# Binder substitutions along the strands of a Flavobacterium WxL domain

The binder covers a long, mostly β-stranded surface of a WxL domain-containing protein from Flavobacterium. This surface offers backbone groups for strand pairing, with aromatic and aliphatic side chains alongside and a short helix at one end.

Target sequence: MGLSTHYINGNSSGQQTNHIKVTSNNGYEINVRATTEYFSLNGNMTTLPVNTIMIATSLGDDLTGSGSAAPASLQINSAVPLSTSNTNIVSSGEGESARGFHVTYSIPASQTSNYLNKEPGTYTTNVIYTVVPQ

Starting minibinder, 71 residues: SNPNYVSLEVPVNGPAKVEAFDDGSVDVTFTLKFKLPAREDGASDDEYLKIIQAQEGGFVEEAPEEEEEEN

Structure prediction before any mutation:
Amino acid sequence: MGLSTHYINGNSSGQQTNHIKVTSNNGYEINVRATTEYFSLNGNMTTLPVNTIMIATSLGDDLTGSGSAAPASLQINSAVPLSTSNTNIVSSGEGESARGFHVTYSIPASQTSNYLNKEPGTYTTNVIYTVVPQ
Amino acid sequence: SNPNYVSLEVPVNGPAKVEAFDDGSVDVTFTLKFKLPAREDGASDDEYLKIIQAQEGGFVEEAPEEEEEEN
């Protein structure tokens, strides 16, 4: 049973299927960062760190419809914390056309204590995915 | 070597902000939202934290608002 989503988001509705789609003629990297170290609430910066969020990335579909396998050089850092540092989630020594990657955002068990005694509400940060040709 | 262009798509609620740079890289920017619920009366730390970790649809990605501060 290949139900890895139980560990990442608690159910399938949290996984974003083919959330990242990349086309590149060359090898490439995909990196992620947040614009702030802490979430904002109601327009004010809080003490809740964005690095309490885990970004889970996995191989998605070949969206050209040809069904091509991913190249052997493709590497995925399957779970990285969100941070203001550019953090690599995907690297490939070869280009691809319309390659998807699945992404889930979650709070790992090791980070949940950061959420005690915080004001309830909607916390925000901006996230930037960067694809860099190699 | 001469970098080729790349494309990156990240579907969010509304159009994500896409920027291409001289080095051939492309950024896609969006706002990640997480709703932290109020703790129920009498809930233990463990009960509350399980709700937070298991929260379905607690993360939402939306088009970023335009920022006026950069001008």
């Amino acid at each position: 049973m290949g139900l890895s989503t139980h560990y990442i988001n608690g159910n399938s509705s949290g996984q974003q299927t083919n959330h990242i789609k990349v086309t590149s003629n060359n090898g490439y990297e995909i990196n992620v960062r947040a614009t702030t170290e802490y979430f904002s609430l109601n327009g004010n910066m809080t003490t809740l760190p964005v690095n309490t969020i885990m970004i889970a990335t996995s191989l998605g579909d070949d969206l050209t419809g040809s069904g091509s396998a991913a190249p052997a050089s493709l590497q995925i850092n399957s779970a990285v914390p969100l941070s203001t540092s550019n953090t690599n989630i995907v690297s490939s020594g070869e280009g691809e056309s319309a390659r998807g990657f699945h992404v889930t955002y979650s709070i790992p068990a090791s980070q949940t204590s950061n959420y005690l005694n915080k004001e309830p509400g909607t916390y925000t940060t901006n996230v930037i995915y960067t694809v860099v040709p190699q | 070597s001469n970098p080729n262009y790349v494309s990156l798509e990240v579907p969010v609620n509304g159009p994500a902000k896409v920027e291409a740079f001289d080095d051939g890289s492309v950024d896609v920017t969006f706002t990640l939202k997480f709703k932290l619920p109020a703790r129920e009366d009498g809930a233990s730390d463990d009960e509350y934290l399980k709700i937070i970790q298991a929260q379905e649809g607690g993360f939402v990605e939306e088009a970023p608002e335009e920022e006026e501060e950069e001008n």

Binder strand 1 pairs with target K21 and T23, while strand 3 runs along target G121 to V131. Binder helix 1 rests on target T112 and L116, and strand 4 covers the area around target Y105.

All structures here are modeled, and every effect on binding is a prediction rather than a measurement. Each round compares one change to the binder with the baseline, the best design so far.

## 1. S to A at position 7

Changing S to A at position 7 is computed to be neutral. This strand 1 residue hydrogen-bonds to target T23 backbone to backbone, which alanine also does without a hydroxyl. The starting design remains the baseline.

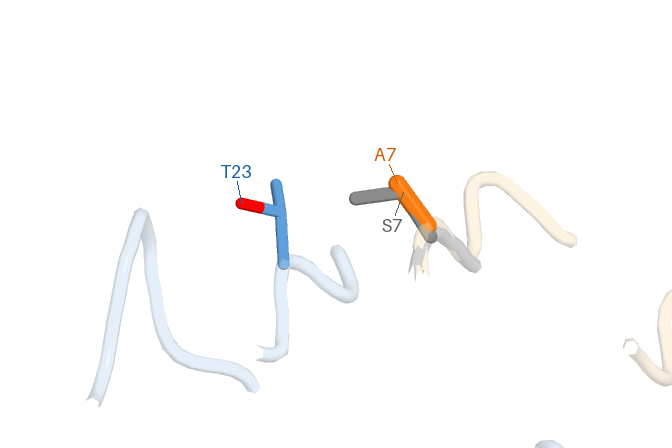
S to A at position 7 beside target T23, with the old side chain gray, the new one orange and target residues blue. The close-ups each come from a single predicted structure, whose polar contacts are dashed; the discussion ignores those that don't recur across predictions.

## 2. E to A at position 9

The change of E to A at position 9 leaves predicted stability about the same and is not kept. Strand 1 loses side-chain packing against target K21 but retains its backbone bond there, suggesting that the pairing matters more than the acidic group.

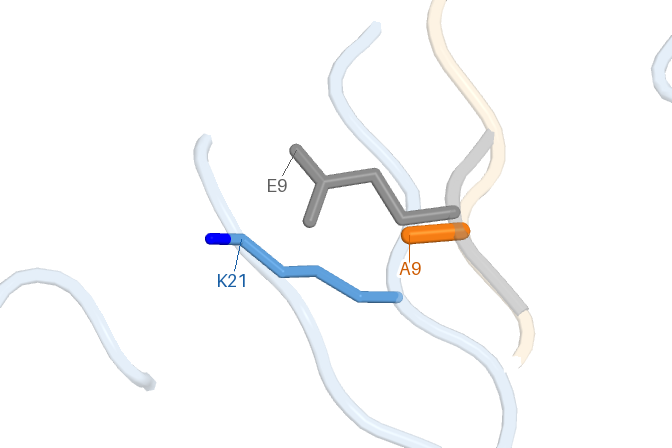
E to A at position 9, with target K21.

## 3. L to V at position 8

With L to V at position 8, the design is expected to bind about as well. The shorter strand 1 side chain still meets target V131 but no longer reaches Y129 or T130, an apparently tolerable loss. Leucine stays.

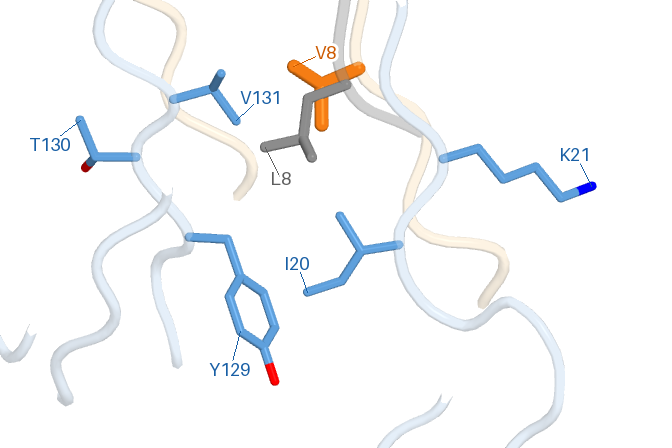
L to V at position 8 among target I20, K21, Y129, T130 and V131.

## 4. F to R at position 30

By the model, F to R at position 30 makes binding about equally likely. Arginine preserves the strand 3 backbone bond to target V127 but gives up the ring's packing on V127 and Y129. New contacts, including binder L8 with target I20, may compensate. The baseline stands.

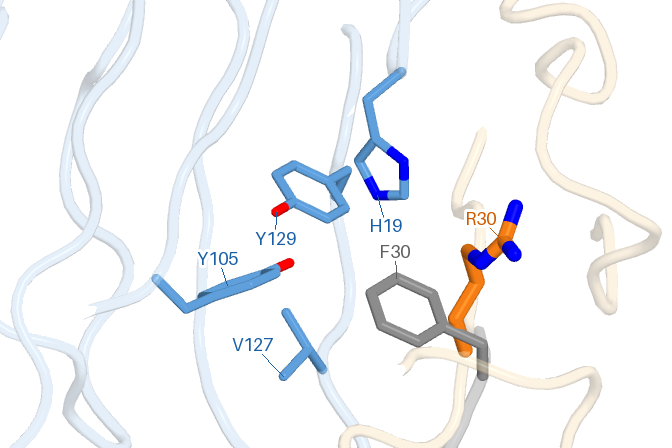
F to R at position 30, with target H19, Y105, V127 and Y129.

## 5. F to M at position 59

Changing F to M at position 59 has no clear computed effect. In strand 4, flexible methionine covers target I53, Y105, S106 and I107, as the ring does, and also reaches target N11 and S13. The wider contact brings no evident benefit, so phenylalanine remains.

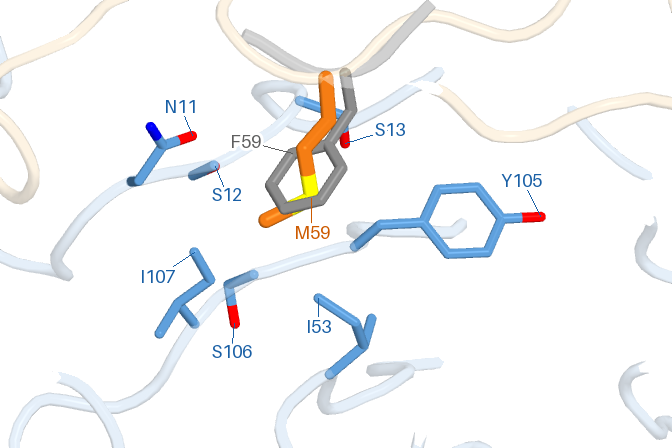
F to M at position 59 near target N11 to S13, I53 and Y105 to I107.

## 6. T to N at position 29

T to N at position 29 is predicted neither to stabilize nor to destabilize the complex, and is set aside. This strand 3 residue keeps its contact with target I128 and trades packing against target N126 for a hydrogen bond, seemingly an even exchange.

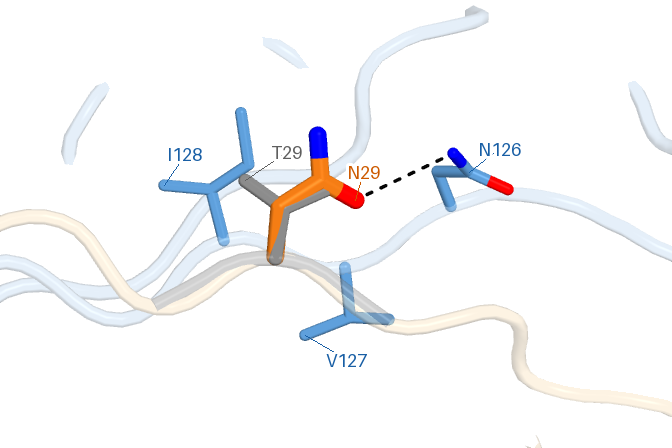
T to N at position 29 opposite target N126, V127 and I128.

## 7. R to Y at position 39

R to Y at position 39 yields a binder of similar expected strength. The loop arginine only grazes target L116, whereas tyrosine hydrogen-bonds to the backbone of target N117. Competition from water may limit that bond's value. The change is not adopted.

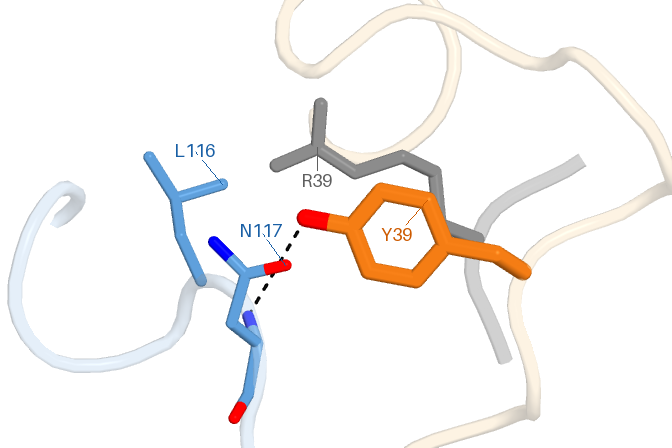
R to Y at position 39 beside target L116 and N117.

## 8. P to N at position 11

Changing P to N at position 11 is predicted to stabilize the complex. Proline rests against target H19 but has no backbone NH to donate. Asparagine keeps that contact and adds hydrogen bonds from its own backbone to H19, including backbone pairing. The gain probably comes from extending the pairing of strand 1, and this design becomes the baseline.

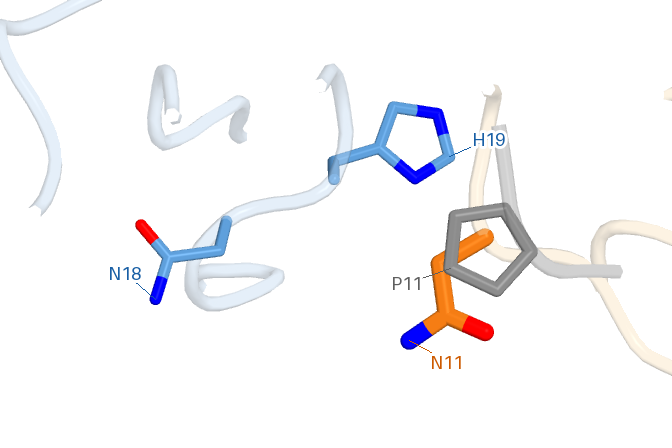
P to N at position 11, with target N18 and H19.

## 9. N to L at position 4

N to L at position 4 is computed to make little difference to the new baseline. In this loop, leucine replaces a hydrogen bond to target N26 with packing and still contacts target P133. The bond appears dispensable, but asparagine stays.

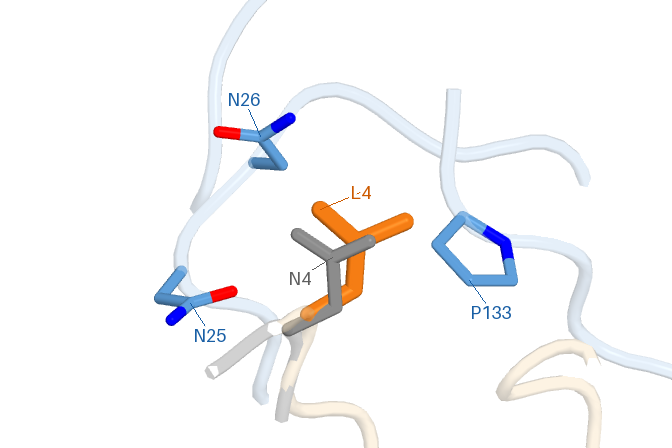
N to L at position 4 near target N25, N26 and P133.

## 10. V to W at position 10

With V to W at position 10, the design is expected to be a weaker binder. Valine fits against target H19 and Y129, while tryptophan retains only H19. Neighboring binder N11 also loses its backbone bonds to target H19, suggesting that the bulky indole disrupts the strand 1 pairing gained in round 8. The change is discarded.

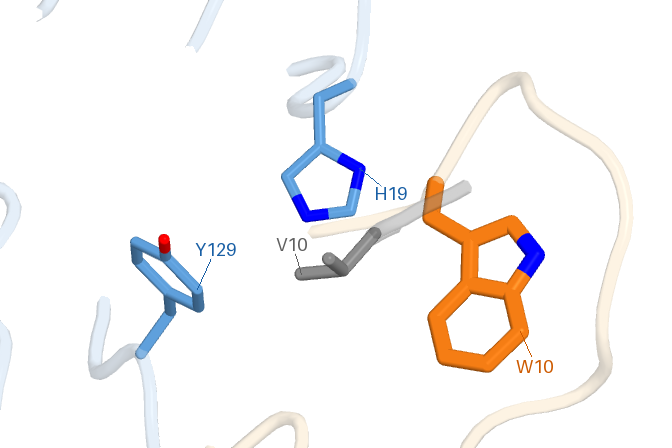
V to W at position 10 beside target H19 and Y129.

## 11. K to T at position 35

Predicted stability holds level after K to T at position 35. Lysine in strand 3 makes only glancing contact with target G121 and T122. Threonine forms a hydrogen bond to T122, but this polar contact seems to add little, and the baseline is unchanged.

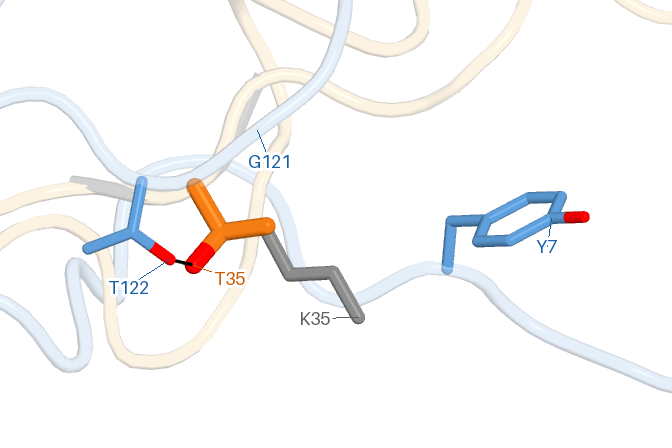
K to T at position 35, with target Y7, G121 and T122.

## 12. F to H at position 59

F to H at position 59 leaves the design about as likely to bind, by the model. The more polar ring loses target I53 and Y105 to I107 and finds no lasting partner, although binder E56 now meets target I107. The contacts do not explain why this loss is tolerated. Phenylalanine is retained.

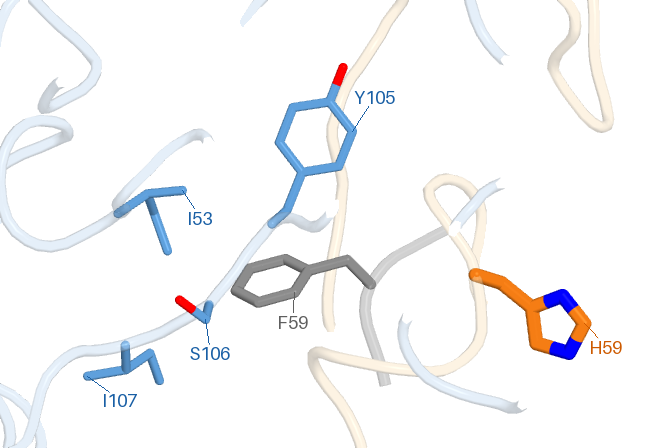
F to H at position 59 near target I53, Y105, S106 and I107.

## 13. E to L at position 61

Changing E to L at position 61 is computed to be strongly favorable. Glutamate in strand 4 lies against target Q16, H19 and Y105; leucine keeps Q16 and Y105. In strand 3, binder F30 gains target Y105 and binder L32 gains target I53 and T125, though binder T31 loses target T124. Replacing a charge beside the tyrosine ring plausibly lowers the cost of shedding water and lets the hydrophobic cluster tighten. The change joins N11 in the baseline.

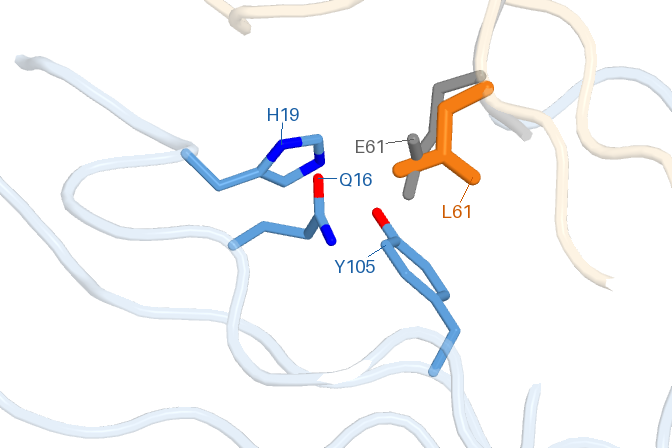
E to L at position 61, with target Q16, H19 and Y105.

## 14. N to P at position 2

N to P at position 2 has no appreciable effect on expected binding and is not carried forward. Either residue only brushes target N25, so stiffening this terminal loop probably has little bearing on the interface.

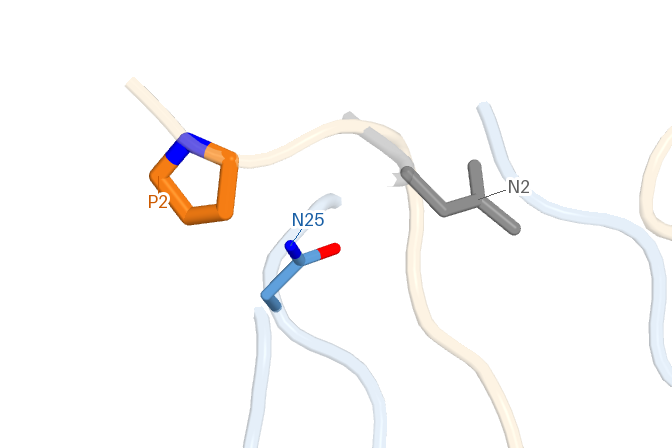
N to P at position 2 near target N25, with the old binder overlaid on the new pose.

## 15. G to K at position 58

G to K at position 58 is predicted to destabilize the complex. The loop glycine lightly contacts target N11, while lysine has no persistent partner. Binder F30 and L32 lose the contacts gained in round 13, and binder L32 and F34 now meet target F39. Glycine's small size or backbone freedom may support the baseline's packing, and it stays.

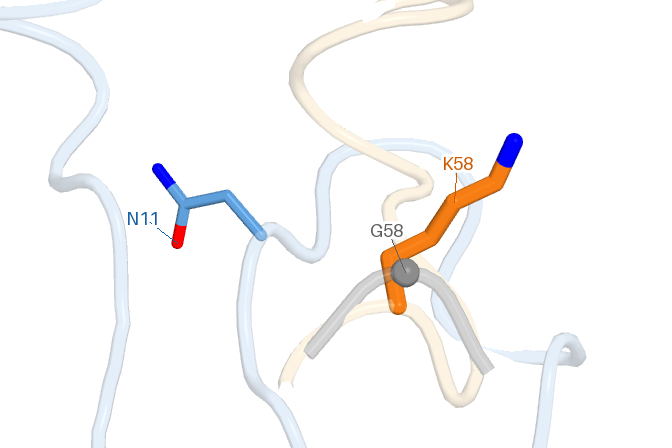
G to K at position 58 beside target N11.

## 16. L to A at position 49

The computed effect of L to A at position 49 is roughly neutral. Alanine in helix 1 largely withdraws from target T112 and L116. Other binder residues may compensate: I52 and Q53 form new interactions with target T112, and binder R39 bonds to the backbone of target L116. Leucine is kept.

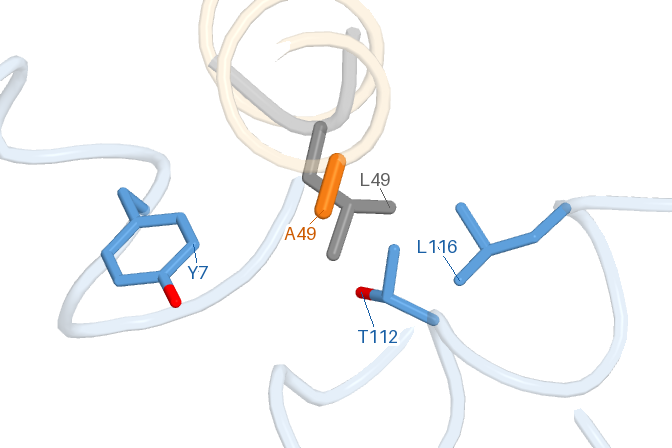
L to A at position 49, with target Y7, T112 and L116.

## The final design and the target's preferences

The best design comes from round 13, combining P to N at position 11 with E to L at position 61. It is expected to be a much stronger binder than the start, and its interface is modeled with confidence.

Final sequence: SNPNYVSLEVNVNGPAKVEAFDDGSVDVTFTLKFKLPAREDGASDDEYLKIIQAQEGGFVLEAPEEEEEEN

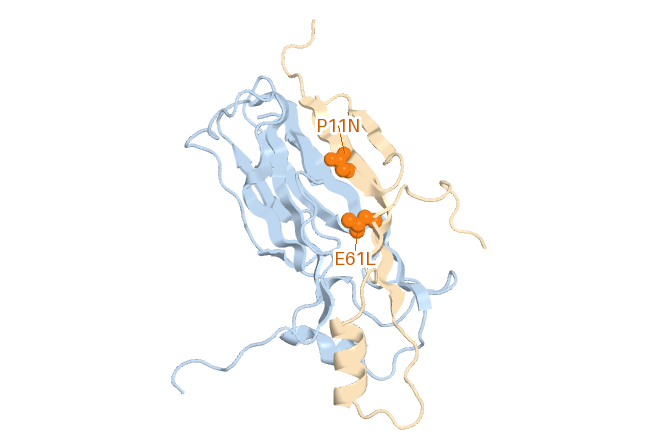
The final complex, with the target pale blue, the binder pale orange and side chains that differ from the start as orange spheres.

The predictions favor extended backbone pairing, with binder positions 7, 9 and 11 along target T23, K21 and H19, and the even binder positions from 26 to 36 along target V131 to G121. Position 11 appears to need a backbone NH, supported by a compact side chain such as valine at 10.

Around target Y105, they favor nonpolar leucine at binder position 61, alongside binder F30, L32 and F59, with glycine at 58. Positions 30 and 59 tolerate the substitutions tried, although these all precede L61. Extra hydrogen bonds at binder positions 29, 35 and 39 offer no clear predicted gain. By the model, the features to avoid are a bulky ring at 10, proline at 11, lysine at 58 and glutamate at 61.